Mutations in a nanobody designed against UPF0235 protein ID47_09100

The target is UPF0235 protein ID47_09100 from Alphaproteobacteria.

Target sequence: MFYTVRDNEIFLSIRLTPKAAKNSILGVYEDARGAQMLKISVTAPAEDNKANTALVVFLAKKLKIAKSQLSIIQGATHRNKCIQIKGINPTALQSLYKGPA

Starting nanobody, numbered sequentially along the chain: QVQLVESGGGLVQAGDSLRLACAASGITISTYNIGWFRQAPGKEREYIARIDSSGSKTYYADSVKGRYTISRDNAKNTAYLQMNSLKPEDTANYYCAAMDRNTKSGFEAQYLYWGQGTQVTVSS

In silico complex, binder last:
């Protein structure tokens, strides 16, 4: 799975695509090495932390939590990122598995 | 208490081989994926290899692919890293770590248990 739960916190594995046509969750993928990632696109460009900011805003909205509950803790300058989430139940992640119906 | 203990580090010459071991206690590694990381002086810790709980799937970073082989012996509760054709650039502290078998990641935050590290120094 693309996340772990550790000490009341959730850690997400994200692959970010900047400069996309829209902000969206593209699904879960597994690379050839078996790592599972949630693919997310944002319209914002990569430079000046804009894509990272857009990613955090997008996820906070999807999960209905404050931006301050999310932190990019690894991969800030890479497409593959680890995001720490505080203060939610893992069941809230179900909104990320499928796009809006 | 969960412990991972690395061994087998040391000083070697370029081109040499070393085999690191990661002995676990307090957990049964058959239910964990095992990863190896390394940290050179002044650099961030680098994810270099992973083996899944069954041993059937492996990952290697490009910097070590073809030279390093990860393995596990679940009966001995131990994982190994065979390092061949060592280069001065491989000089680092090497750490093993354990992650739940249902998660496959190179991110440090997703590893539950960590060893103390073993130093590998490769001189030219």
């Amino acid at each position: 799975m693309f996340y772990t739960v550790r000490d009341n916190e959730i850690f997400l594995s994200i692959r970010l695509t900047p400069k996309a046509a829209k902000n969206s969750i593209l699904g879960v993928y597994e690379d050839a090495r078996g790592a599972q990632m949630l693919k997310i696109s944002v319209t914002a460009p990569a430079e000046d932390n804009k894509a990272n900011t857009a990613l955090v805003v997008f996820l906070a909205k999807k999960l209905k939590i404050a931006k301050s509950q999310l932190s990019i803790i690894q991969g800030a300058t890479h497409r593959n990122k680890c995001i720490q989430i505080k203060g939610i139940n893992p069941t809230a992640l179900q909104s990320l598995y499928k796009g809006p119906a | 208490q969960v412990q991972l203990v690395e061994s087998g580090g040391g000083l070697v010459q370029a081109g040499d081989s070393l085999r690191l071991a990661c002995a676990a206690s307090g957990i049964t590694i058959s239910t964990y994926n095992i990863g190896w990381f390394r940290q050179a002086p002044g650099k961030e810790r680098e994810y270099i290899a992973r083996i899944d709980s069954s041993g059937s799937k492996t990952y290697y970073a490009d910097s070590v692919k073809g030279r390093y082989t990860i393995s596990r012996d679940n009966a001995k509760n131990t994982a190994y890293l065979q390092m061949n054709s060592l280069k001065p650039e491989d000089t680092a502290n090497y750490y093993c770590a354990a992650m739940d078998r249902n998660t496959k990641s190179g991110f440090e935050a997703q590893y539950l248990y960590w060893g103390q590290g073993t130093q590998v120094t490769v001189s030219s």

All structures and binding effects described here are computed, and none is measured.

The variant with Y to S at position 59 is predicted to underperform the running best, here the starting design. In the binder's CDR2, Y59 rests against R33 in a target loop. With serine, the complex cannot be modelled reliably. Serine offers neither a broad ring nor a negative charge to the arginine, which may explain the loss, and Y59 stays.

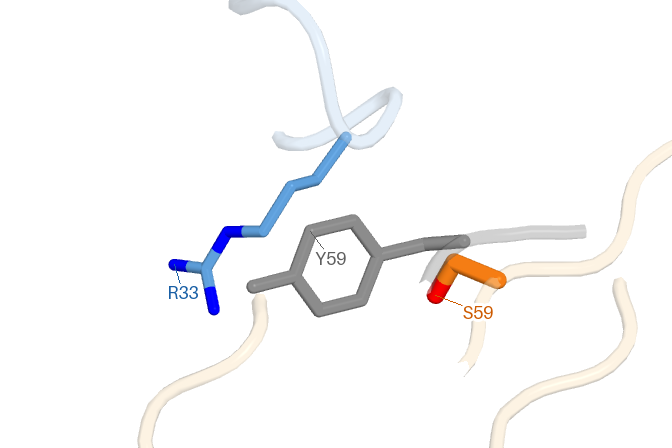
Y to S at binder position 59 beside target R33, with the old side chain gray, the new one orange and target residues blue. Each close-up shows one of several predicted models, with close polar atoms joined by dashes; the discussion ignores those that don't recur across predictions.

It seems from the prediction that Y to W at position 59 with F to V at position 107 is unfavorable to binding. F107, in CDR3, lies against the target's strand residues S13, Q74, N80, K81 and C82. Valine would cover less of that surface, while tryptophan adds bulk beside target R33. The variant has no dependable docking position, and the two effects cannot be separated. Both mutations are dropped.

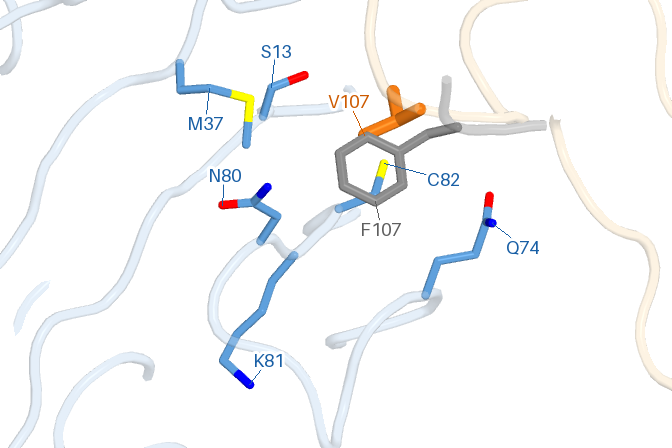
F to V at binder position 107, laid onto the earlier design's pose, with target S13, Q74, N80, K81 and C82.

T to W at position 58 with E to R at position 108 produces looser predicted binding than the running best. The binder's T58 has no lasting target contact, and E108 hydrogen-bonds to target Q74 through its backbone. Arginine could in principle keep such a bond, but the variant's placement is uncertain and the contacts do not explain the decline. Neither mutation is kept.

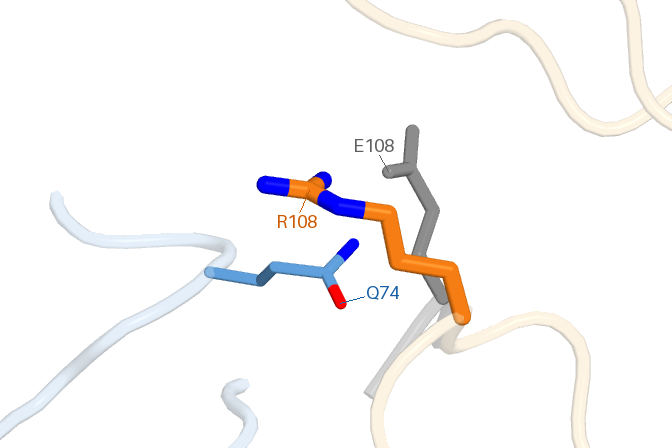
E to R at binder position 108, with target Q74.

The likely effect of F to W at position 107 with Y to N at position 111 is that modelled binding gets weaker. The larger ring may fit poorly on the target strands that F107 covers. The binder's Y111 only grazes target R6, though it could help shape CDR3. No reliable complex emerges to distinguish these possibilities, and the pair is discarded.

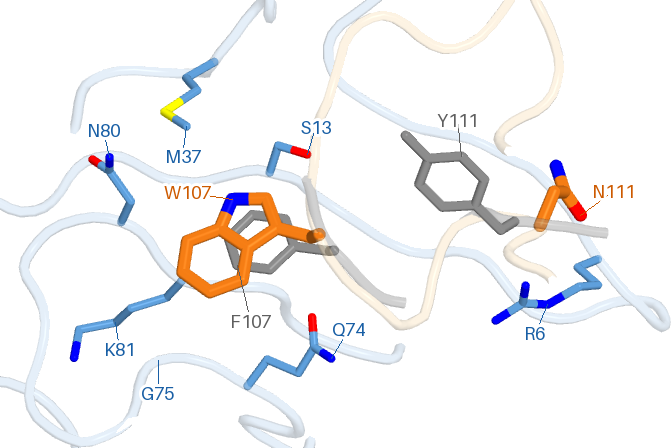
F to W at binder position 107 and Y to N at 111, with target residues including R6, S13, Q74, N80 and K81.

With S to D at position 54 in place, the target is predicted to be engaged about as well as by the running best. Neither residue at this CDR2 position holds a steady target contact, so the new charge apparently finds no partner. The binder's T103 loses its contact with target T4 at little evident cost. The running best is unchanged.

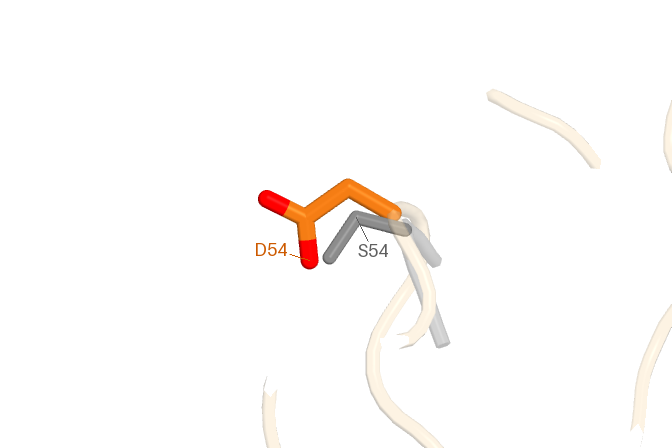
S to D at binder position 54, with no target residue near enough to be drawn.

The variant with F to L at position 107 and L to I at position 112 falls short of the running best in computed binding. Both mutations preserve hydrophobicity but alter shape: leucine lacks the flat face that F107 presents to the target strands, and isoleucine branches earlier than L112, which leans on target R6. The binding arrangement becomes uncertain, either change could be responsible, and neither is retained.

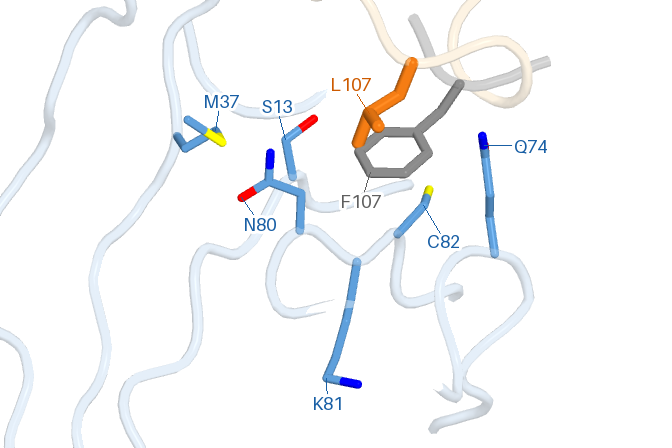
F to L at binder position 107, with target S13, M37, Q74, N80, K81 and C82.

It seems that Q to H at position 110, when placed in the running best, is favorable to predicted binding. In CDR3, Q110 touches target T4 and hydrogen-bonds to S13 and the backbone of F11. Histidine gives up the backbone bond, but lies against target Y3, T4 and F11 and hydrogen-bonds to T4 and S13. A flat, polar ring plausibly suits strands that mix aromatic and hydroxyl side chains. Elsewhere, binder K104 gains contact with target Q36, while binder T103 leaves T4. This variant becomes the running best.

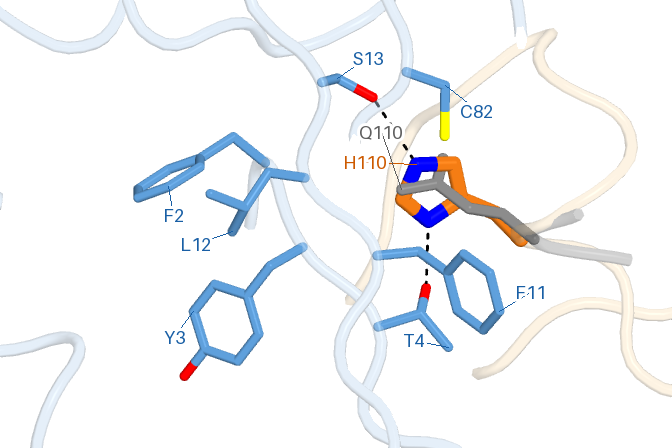
Q to H at binder position 110, with target residues including Y3, T4, F11 and S13.

F to L at position 107 with E to L at position 108 produces much looser predicted binding than the running best. The pair removes the binder's ring from the patch around target Q74 and C82, and makes the neighboring residue, whose backbone bonds to Q74, hydrophobic. The model cannot place this variant with confidence. Losing the ring is a recurring suspect, although it is not isolated here, and both mutations are dropped.

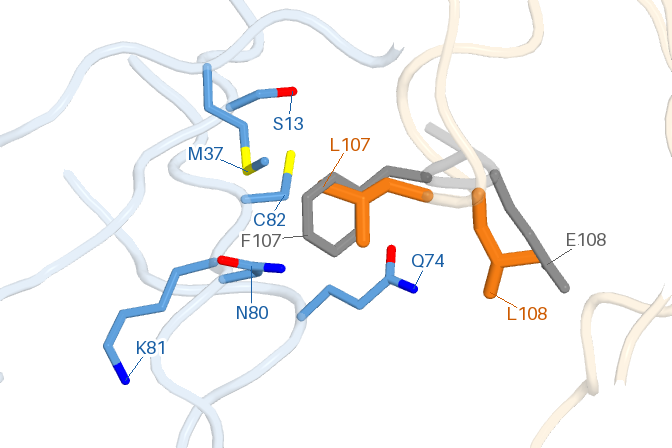
F to L at binder position 107 and E to L at 108, with target S13, M37, Q74, N80, K81 and C82.

The likely effect of F to M at position 107 with A to L at position 109 is that computed binding gets much weaker. The binder's A109 sits against target F11 and hydrogen-bonds to R6 through its backbone, a close approach that may leave little room for leucine. Methionine meanwhile replaces a rigid ring with a flexible chain. No trustworthy arrangement is found, and the pair is set aside.

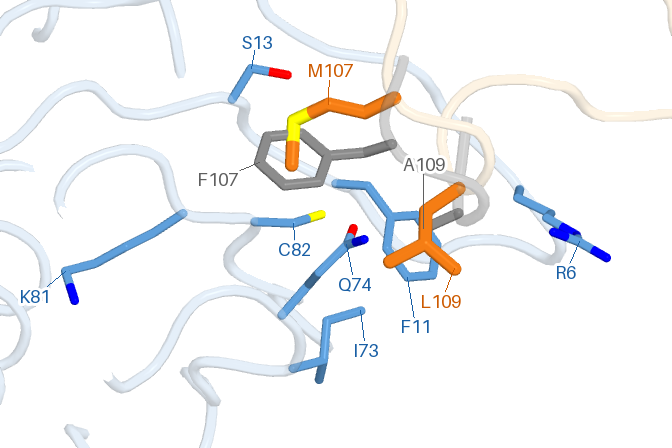
F to M at binder position 107 and A to L at 109, with target residues including R6, F11, S13, Q74 and C82.

With K to G at position 104 in place, the target is predicted to be engaged less well than by the running best. In CDR3, K104 forms a salt bridge with target E30, rests on Q36, and makes backbone-to-backbone hydrogen bonds with M1 and Q36. Glycine merely brushes target G34, A35 and Q36. The bonds from binder T103 to target Y3 and from binder E108 to target Q74 also disappear, suggesting that the loop sits less securely in this background. K104 stays.

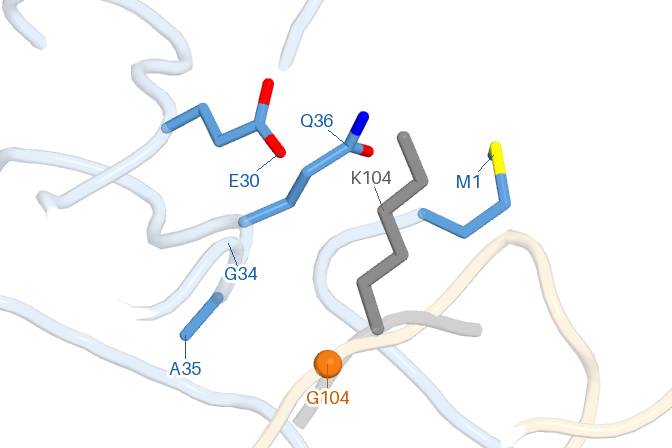
K to G at binder position 104, with target M1, E30, G34, A35 and Q36.

The variant with H to K at position 110 is predicted to underperform the running best by a wide margin. Lysine has no ring to lay against target Y3, T4 and F11, and its flexible, charged tip is probably a poor substitute for histidine's bonds to T4 and S13. The complex is no longer reliably defined, and H110 is retained.

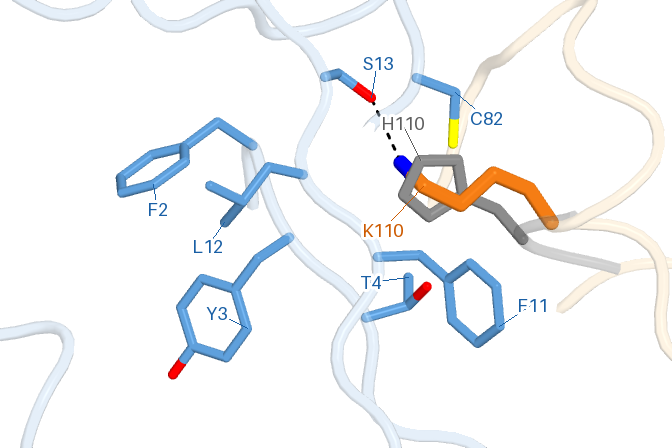
H to K at binder position 110, with target residues including Y3, T4, F11 and S13.

It seems that T to V at position 103 is favorable to modelled binding. In the running best, this CDR3 threonine hydrogen-bonds to the backbone of target Y3. Valine has nearly the same shape, with a methyl in place of the hydroxyl, and settles against target M1 instead. Nonpolar contact with the methionine appears to be worth more than the lost bond. V103 joins H110 in the running best.

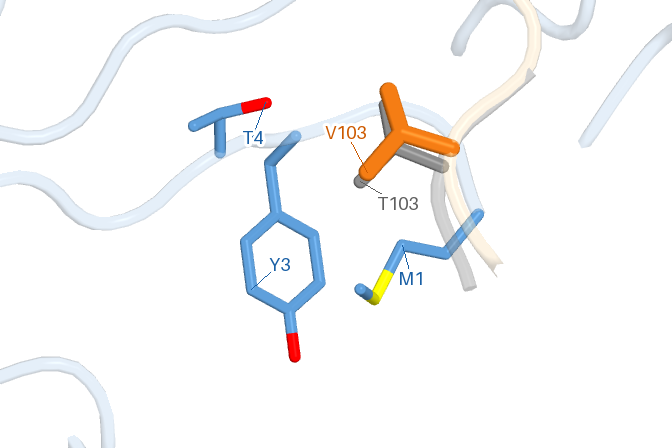
T to V at binder position 103, with target M1, Y3 and T4.

Y to W at position 59 with L to F at position 112 produces far looser predicted binding than the running best. The binder's Y59 now hydrogen-bonds to target R33 as well as resting against it, and L112 contacts target R6. Larger aromatic side chains may crowd either arginine, but without a dependable model of the complex the cause remains open. Neither mutation is carried forward.

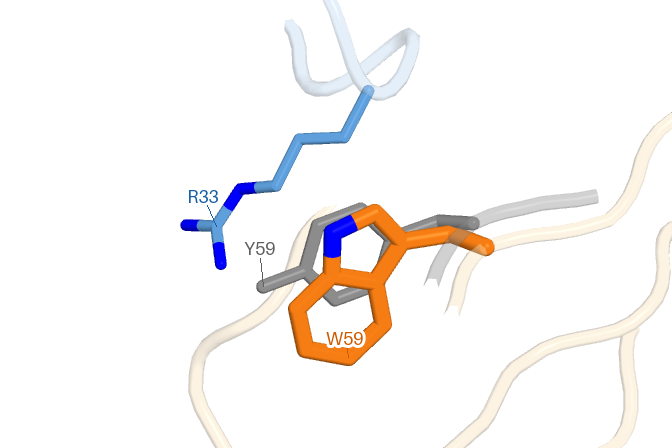
Y to W at binder position 59, with target R33.

The likely effect of R to G at position 50 is that predicted binding gets weaker. From CDR2, R50 hydrogen-bonds to the backbone of target R33, whereas glycine makes no lasting contact. The salt bridge from binder K104 to target E30 is lost too. The long arginine side chain probably helps secure this part of the interface, and it stays.

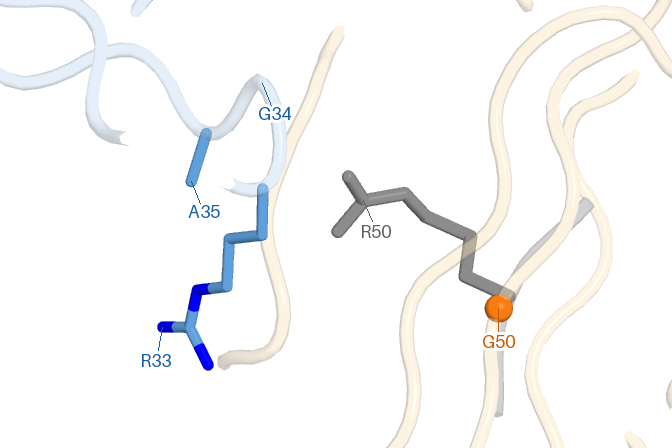
R to G at binder position 50, with target R33, G34 and A35.

With K to G at position 104 and E to A at position 108 in place, the target is predicted to be engaged better than by the running best. G104 gives up lysine's salt bridge to target E30 and its contacts along G34, A35 and Q36, but keeps the backbone-to-backbone bond with Q36. A108 only skims target Q74, where E108 made a backbone bond, and binder Y59 loses its hydrogen bond to target R33. These losses do not explain the gain. Glycine alone fared worse before V103 was present, so its effect may depend on V103, A108 or both. Both mutations enter the running best.

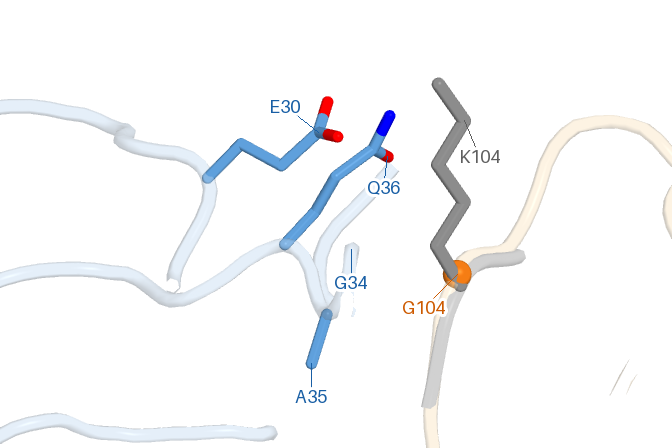
K to G at binder position 104, with target E30, G34, A35 and Q36.

The variant with Y to D at position 59 and N to Y at position 102 outperforms the running best in predicted binding. Y59 lies against target R33 and G34. Aspartate keeps the R33 contact and adds a salt bridge, while the binder's framework residue Y60 gains a backbone hydrogen bond to the same arginine. In CDR3, Y102 preserves the backbone-to-backbone bond that N102 makes with target M1. Charge pairing is an attractive explanation, but neither mutation is tested alone. Both are carried forward.

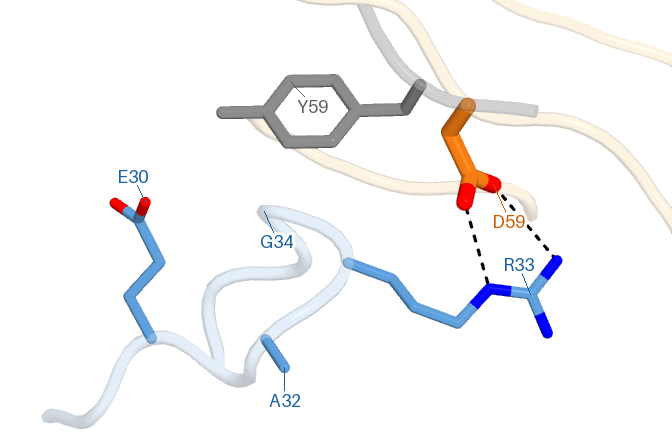
Y to D at binder position 59, with target E30, A32, R33 and G34.

It seems that H to Q at position 110, when placed in the running best, is strongly unfavorable to computed binding. Glutamine recovers its bond to the backbone of target F11 and still reaches T4 and S13, but loses the ring's contacts with Y3 and F11 and the hydrogen bond to T4. This reversal supports the value of histidine in a second background, and H110 stays.

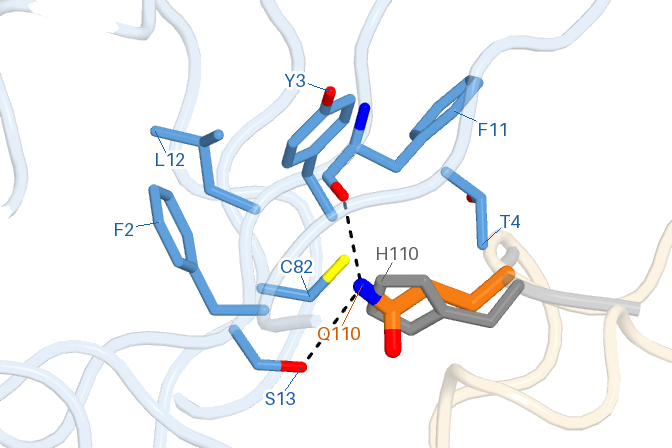
H to Q at binder position 110, with target residues including Y3, T4, F11 and S13.

F to L at position 107 produces much looser predicted binding than the running best, and the binder can no longer be placed reliably. Here the mutation stands alone, so the loss belongs to this position. Hydrophobicity by itself is apparently insufficient: the surface formed by target S13, Q74, N80, K81 and C82 seems to need the size and flatness of phenylalanine, which is kept.

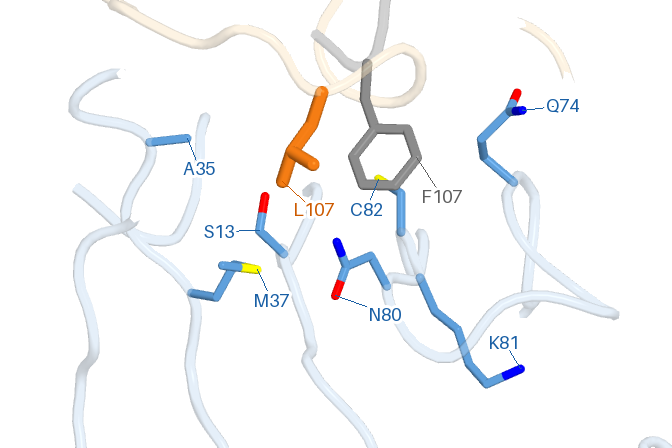
F to L at binder position 107, with target residues including S13, Q74, N80, K81 and C82.

The likely effect of G to Y at position 104 with A to N at position 109 is that modelled binding gets much weaker. Both mutations enlarge small binder residues whose backbones bond to the target, G104 to Q36 and A109 to R6. Tyrosine may disturb the loop, and asparagine brings a polar group toward target F11. The variant yields no credible complex, neither cause is isolated, and both mutations are dropped.

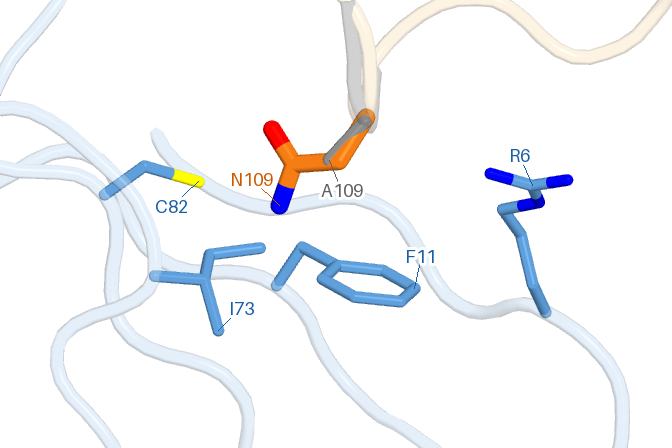
A to N at binder position 109, laid onto the earlier design's pose, with target R6, F11, I73 and C82.

The best design overall carries D59, Y102, V103, G104, A108 and H110. Its interface is modelled with confidence, and it is predicted to bind far better than the starting nanobody.

Final sequence: QVQLVESGGGLVQAGDSLRLACAASGITISTYNIGWFRQAPGKEREYIARIDSSGSKTDYADSVKGRYTISRDNAKNTAYLQMNSLKPEDTANYYCAAMDRYVGSGFAAHYLYWGQGTQVTVSS

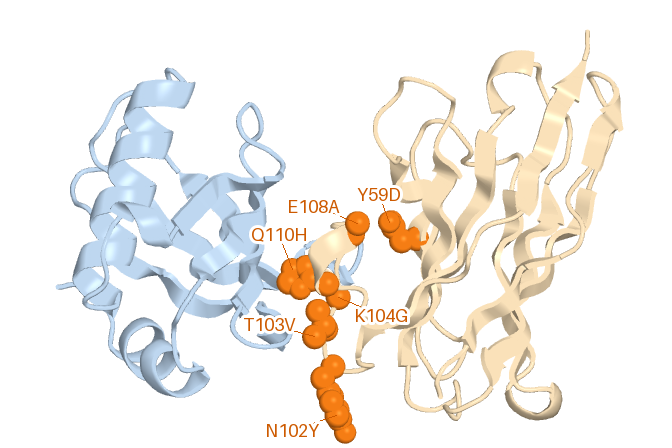
The whole final complex, with the target pale blue, the binder pale orange and the side chains that differ from the start as orange spheres.

The predictions favor a binder that meets the target's strands with two well-fitted CDR3 rings. Position 107 favors phenylalanine against the patch around target Q74 and C82, and every variant replacing it fares worse. Position 110 favors histidine, which combines contact with target Y3 and F11 with hydrogen bonds to T4 and S13. Nonpolar valine suits binder position 103 beside target M1, while the backbones of binder residues 102, 104 and 109 bond to target M1, Q36 and R6. At target R33, the predictions favor keeping binder R50 and support an acidic residue at 59, although D59 is only seen together with Y102. The binder's K65 also lies near R33, a pairing of like charges that remains untested.

The changes to avoid are leucine at 107, lysine or glutamine at 110, serine at 59 and glycine at 50. Enlarging A109 or replacing L112 also looks unfavorable, though only from paired mutations. Glycine at 104 is favored only in the company of V103 and A108, and should not be assumed to help on its own.